User: What chemical problem does this site on the coil containing protein pose for a minibinder?

Target: MMSNTYPRSRKIDASVDVDVFAEFGAPVQMIQNNGATDANVTFNGGSVGFVVRASETIVMNIPILGVINSDQELVVLA

Starting binder: SPGERYLLVSLGRDRDGRPRKIVQEIAEAQIPLVVPGATVRIVDEADVDLDDIELDESANSAVLVRRAS

Folding the sequences together gives this model.
């Protein structure tokens, strides 16, 4: 029996809560803001998070789990 | 009282290889899910400035900041 896993590019819509584990079945290891506006990213309904700058791509050492919200569209690799 | 919330502070890298500090707010119950096998230091939010937190660039380092309610 062979199990295949490959990463997929996924869009995170602006201002929509996305449960990463439920939606993707895998942790988010890369996050990308392809827009012109810095993205304010928060988690699990909290108010503290971090900024993904316009045109920035971040590869994370500890993946994102849980519910992500961003005020700008993002592309993630899960 | 309500369950404790934490800020998980860890590292990533931008496309130029420069370190980027990443902050995720998580619930106490999520701690075992996000940091299995990692070296994790716990501090209180009242005792630290997030901007001053430094992390070893090793893949298994993180800081958990206990939120002050």
């Amino acid at each position: 029996m062979m199990s295949n896993t490959y990463p997929r590019s996924r869009k995170i819509d602006a201002s929509v809560d996305v449960d990463v584990f439920a939606e993707f079945g895998a942790p988010v290891q890369m996050i990308q803001n392809n827009g012109a506006t810095d993205a304010n990213v928060t988690f699990n309904g909290g108010s503290v998070g971090f900024v993904v700058r316009a045109s920035e791509t971040i590869v994370m050492n500890i993946p994102i789990l849980g519910v992500i919200n961003s005020d700008q569209e993002l592309v993630v690799l899960a | 009282s309500p369950g404790e919330r934490y800020l998980l502070v860890s590292l990533g890298r931008d496309r130029d290889g420069r370190p980027r500090k990443i902050v995720q707010e998580i619930a106490e119950a999520q701690i075992p899910l996000v940091v299995p096998g990692a070296t994790v230091r716990i501090v209180d939010e009242a005792d630290v400035d997030l901007d001053d937190i430094e992390l070893d660039e090793s893949a298994n380092s993180a800081v958990l900041v206990r939120r002050a309610s």

Reply: The site mixes exposed strand backbone, which needs hydrogen-bond partners, with hydrophobic side chains such as the target's F50, M60 and I62. The target's charged R53 and E56 lie alongside, so a binder has to reconcile greasy and polar surfaces. All structures and binding effects here are computed, not measured.

User: What do the binder mutations R5T and I22L do?

Reply: This mutant comes out far behind the start in the prediction. On the binder's first strand, T5 loses arginine's hydrogen bond to the target's N44 backbone. On the second, L22 keeps the contacts with target F50 and M60 and adds I58. Neither mutation can be blamed individually.

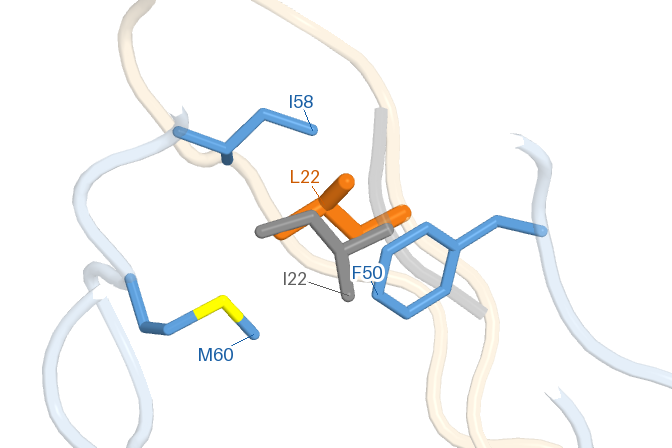
I22L beside target F50, I58 and M60, with the old side chain gray, the new one orange and the target blue. Here and below, any dashes link polar atoms that lie close in one sampled model; some don't hold up in repeat predictions, and the text doesn't count them.

User: How about R5E with D14Y?

Reply: The predicted effect is neutral. The bond from position 5 disappears again, so it seems dispensable here. Y14 replaces a negative charge near target E56 with a ring resting against it, which may compensate. The start remains the best design so far.

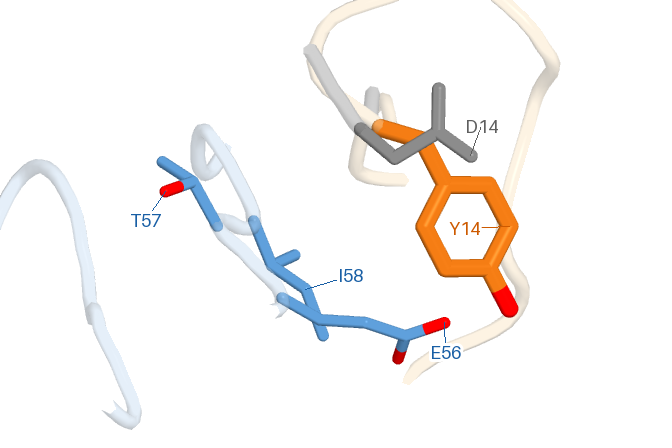
D14Y near target E56, T57 and I58.

User: And L11G with V34T?

Reply: The pair is predicted to bind better and is carried forward. G11 keeps the backbone pairing with target N61 and gains further hydrogen bonding to it, while T34, in the helix, eases away from target L65. The backbone gain might explain the result, but it isn't isolated.

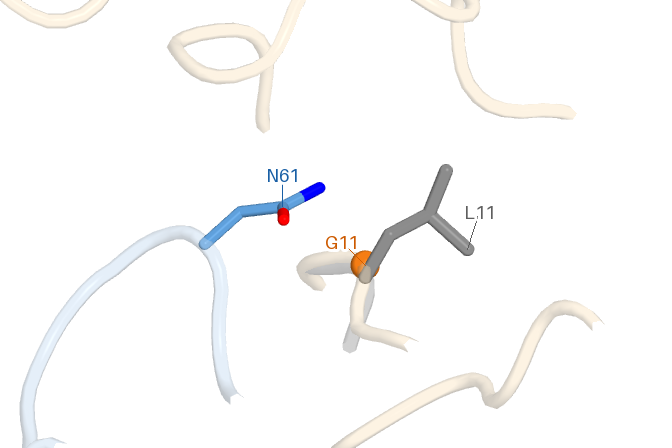
L11G next to target N61.

User: What happens with R20F, E25F and I26L on the second strand?

Reply: They are predicted to destabilize the complex severely, and no reliable binding arrangement emerges. R20 normally forms a salt bridge with target E56 and hydrogen-bonds to the V51 backbone, while E25's partners include the target's S47 backbone. Phenylalanine side chains can supply none of this, a plausible cause.

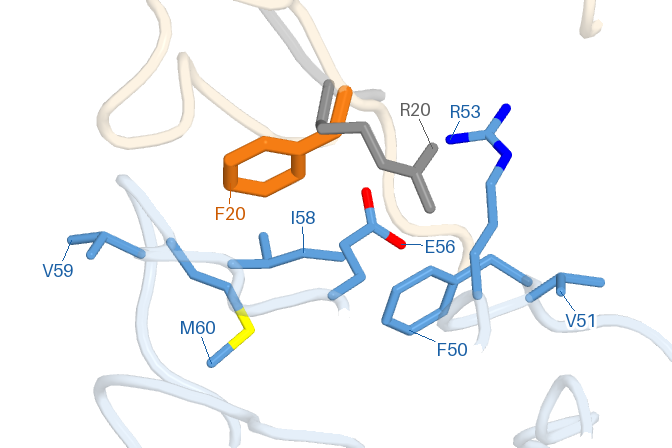
R20F laid onto the earlier design's pose, near target V51, R53, E56 and I58.

User: What about Q24M and T34I?

Reply: Predicted binding is much worse. M24 touches target I64 as well as glutamine's partner F43, and I34 only grazes target I62. These contacts don't explain the drop.

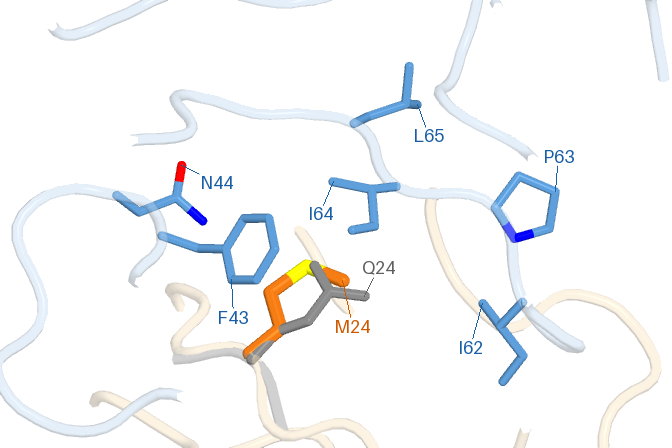
Q24M among target F43, I62 and I64.

User: Suppose R5M is paired with Q24Y?

Reply: The predicted effect is strongly negative, with no dependable placement of the binder. Methionine cannot make R5's hydrogen bond, and tyrosine may fit poorly where Q24 meets target F43.

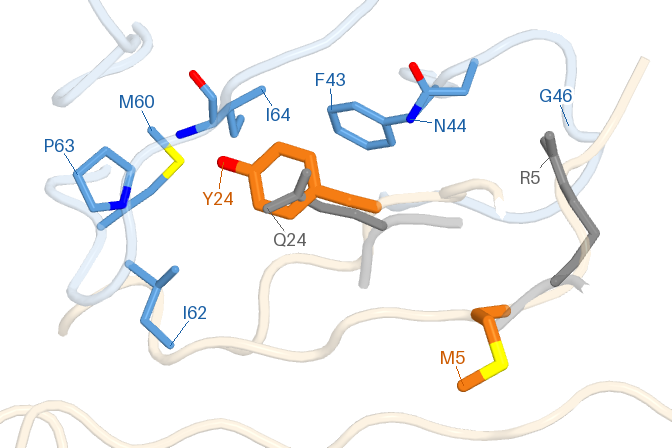
Q24Y and R5M laid onto the earlier design's pose, near target F43, N44 and I64.

User: How do S10W and G12W fare?

Reply: They fall far behind in the prediction, and the binding geometry becomes uncertain. S10 sits against target I62, and G12 skims target V59 to N61. Such large rings could obstruct the neighboring backbone pairing.

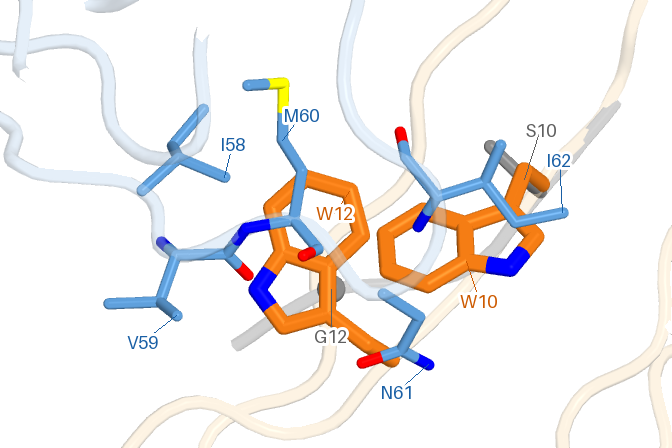
G12W and S10W laid onto the earlier design's pose, along target I58 to I62.

User: What of L8M, D14F and Q30K?

Reply: This mutant is predicted to bind much worse and has no trustworthy pose. Since an aromatic ring at 14 is tolerated alongside R5E, suspicion falls more on L8M, near target I62, or Q30K, which removes the helix amide that hydrogen-bonds to target N44.

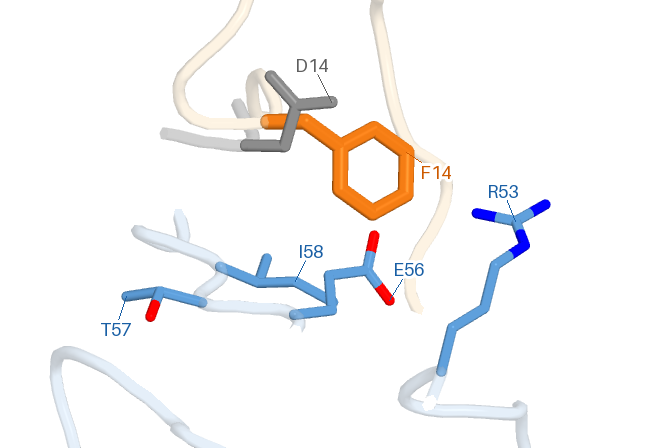
D14F laid onto the earlier design's pose, near target R53 and E56.

User: And R13L with Q24L?

Reply: Strong destabilization is predicted, leaving the interface unresolved. R13 pairs with target V59 through its backbone, which leucine could also do. Q24, against target F43, is now replaced in three poor mutants, suggesting that glutamine matters, though it never changes alone.

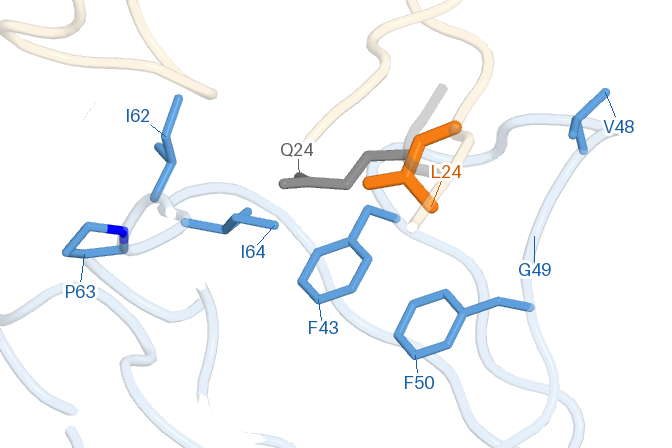
Q24L near target F43, F50 and I64.

User: What do G11L, I22L and S61T give?

Reply: Predicted binding is essentially unchanged, so the best design so far stands. L11 loses glycine's extra bonding but still pairs with target N61, so glycine appears optional. L22 meets the same target residues as isoleucine, F50, I58 and M60, and binder T61, like serine, only brushes target I62.

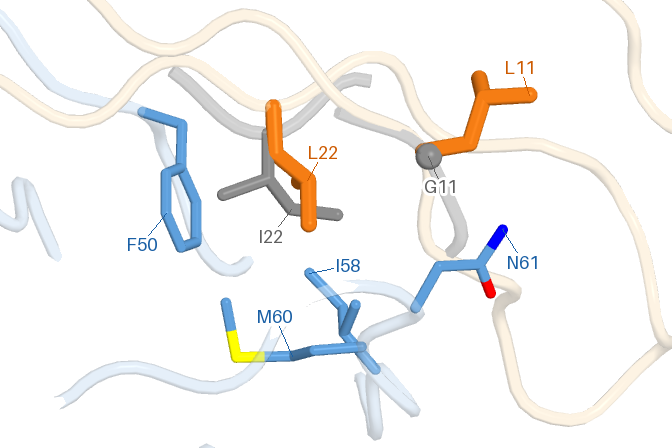
I22L and G11L with target F50, I58, M60 and N61.

User: How about G12Q and V23F?

Reply: The mutant lands far behind in the prediction, without a credible docking position. Both mutations add bulk on strands facing the target, G12 near its M60 and V23 near its G49, so crowding is a possible cause.

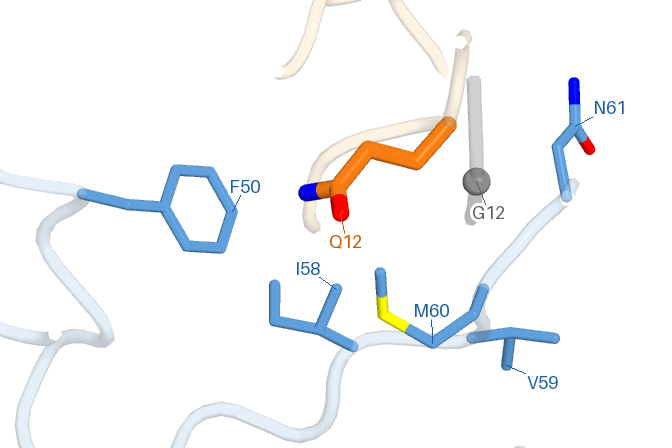
G12Q near target V59, M60 and N61.

User: What about R15Q with T34I?

Reply: These are predicted to stabilize the complex, and both are kept. In the binder's loop, Q15 retains the backbone pairing with target T57, hydrogen-bonds to the target's S55 and T57 backbone and lies against its E56. An amide suits such exposed peptide groups. I34 adds hydrophobic contact with target L65, which also points to Q24M as the earlier problem.

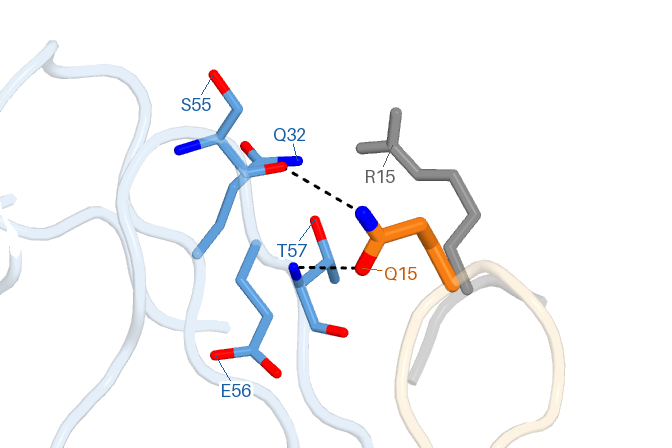
R15Q beside target S55, E56 and T57.

User: What follows from Q15S and A62K?

Reply: The predicted effect is negative and large. S15 keeps only the backbone pairing with target T57, probably being too short for glutamine's other contacts. Binder K62 now leans on target I62, bringing a charge near a greasy side chain, which might also hurt.

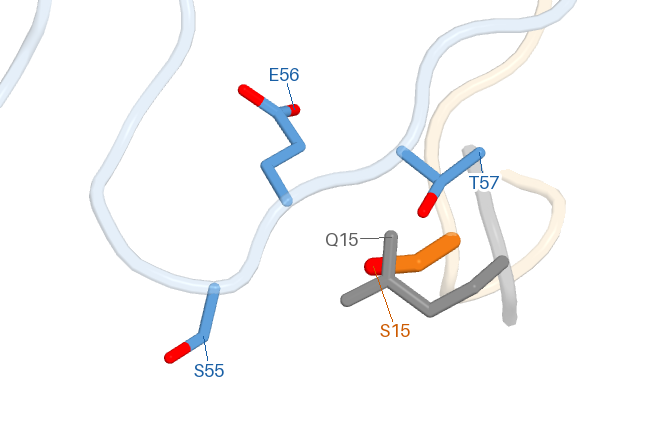
Q15S beside target S55, E56 and T57.

User: And I22A, I26T and L33F?

Reply: Binding is predicted to be far worse. A22 still reaches target F50 but loses I58 and M60, likely leaving that hydrophobic patch underfilled. Binder positions 26 and 33 stay marginal contacts, while R5 loses its bond to target N44.

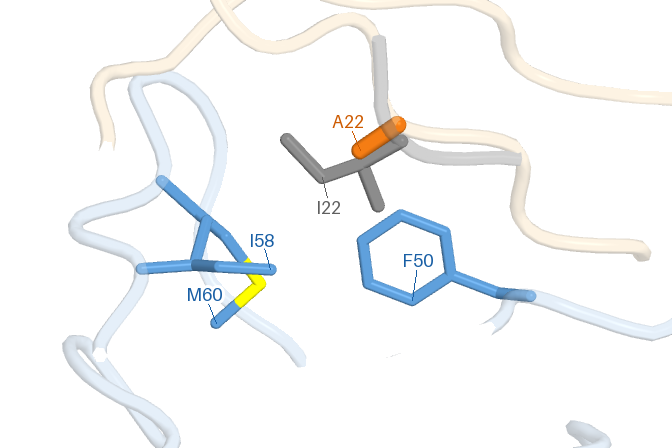
I22A facing target F50, I58 and M60.

User: How do L8F, V35A and P36K turn out?

Reply: They come out ahead in the prediction, making this the best design so far. On the first strand, F8 settles against target I62, which leucine hardly reaches, and E25 gains contacts with target G46 and the V48 backbone. The ring plausibly covers more hydrophobic surface. Positions 35 and 36 have no persistent target contact, but could act through the binder's fold.

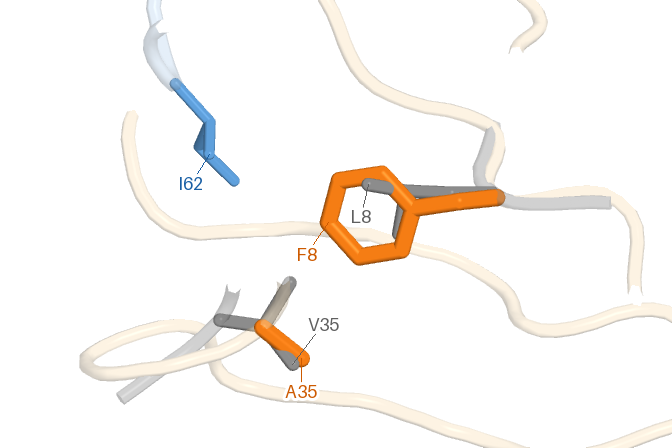
L8F and V35A, shown with target I62.

User: What about V23D, I34Y and A59M?

Reply: The complex is predicted to be greatly destabilized, with no clear binding mode. D23 puts a charge where valine rests on target G49. Y34 and M59 add bulk near target L65 and N61, respectively. Any of these could be responsible.

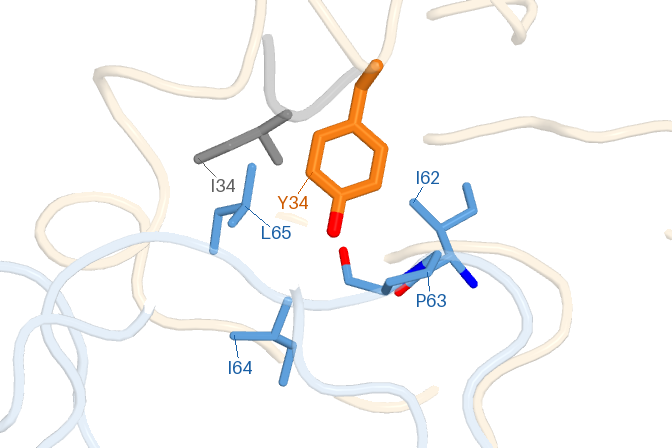
I34Y laid onto the earlier design's pose, near target I62 to L65.

User: And I22L, Q30S and R67I?

Reply: The predicted effect is sharply negative, and the binder's position is unreliable. Leucine at 22 is tolerated in one earlier mutant, and R67 only grazes target V48. Serine may be too short to keep Q30's hydrogen bond to target N44, though that is an inference.

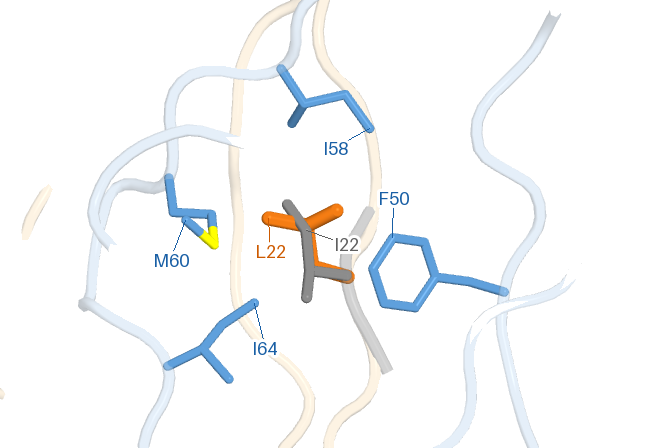
I22L near target F50, I58, M60 and I64.

User: Which design is best overall?

Reply: The one carrying L8F, L11G, R15Q, V34I, V35A and P36K. It is predicted to bind far better than the start, with a confidently modelled interface.

Its sequence: SPGERYLFVSGGRDQDGRPRKIVQEIAEAQIPLIAKGATVRIVDEADVDLDDIELDESANSAVLVRRAS

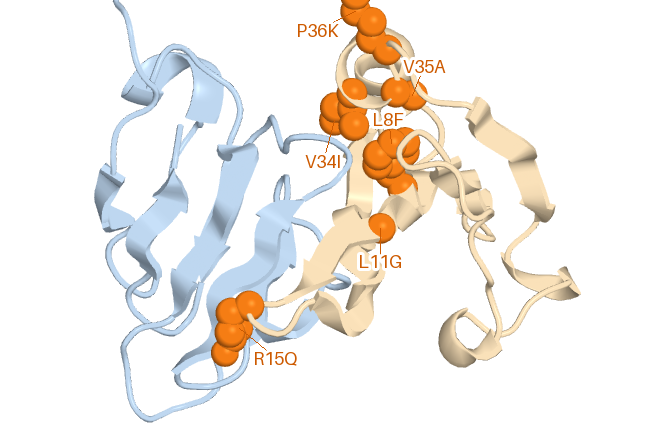
The whole final complex, with the target pale blue, the binder pale orange and side chains that differ from the start as orange spheres.

User: So what does this target want from a binder?

Reply: The predictions favor backbone pairing from binder positions 11, 13 and 15 to target N61, V59 and T57, with small residues at 10 and 12. Beside that, they favor a sizeable aliphatic side chain at 22 over target F50 and M60, phenylalanine at 8 against target I62, and a compact hydrophobic residue at 23.

Polar side chains complete the modelled interface: Q15 for the target's S55 and T57 backbone, R20 for its E56 and V51, Q24 against its F43, E25 for its S47 and V48 backbone, and Q30 for its N44.

The predictions disfavor bulk at 10 and 12, shortening 15 to serine or 22 to alanine, and hydrophobic replacements at 20, 24 and 25. Since every mutant combines mutations, each single-position preference remains an inference.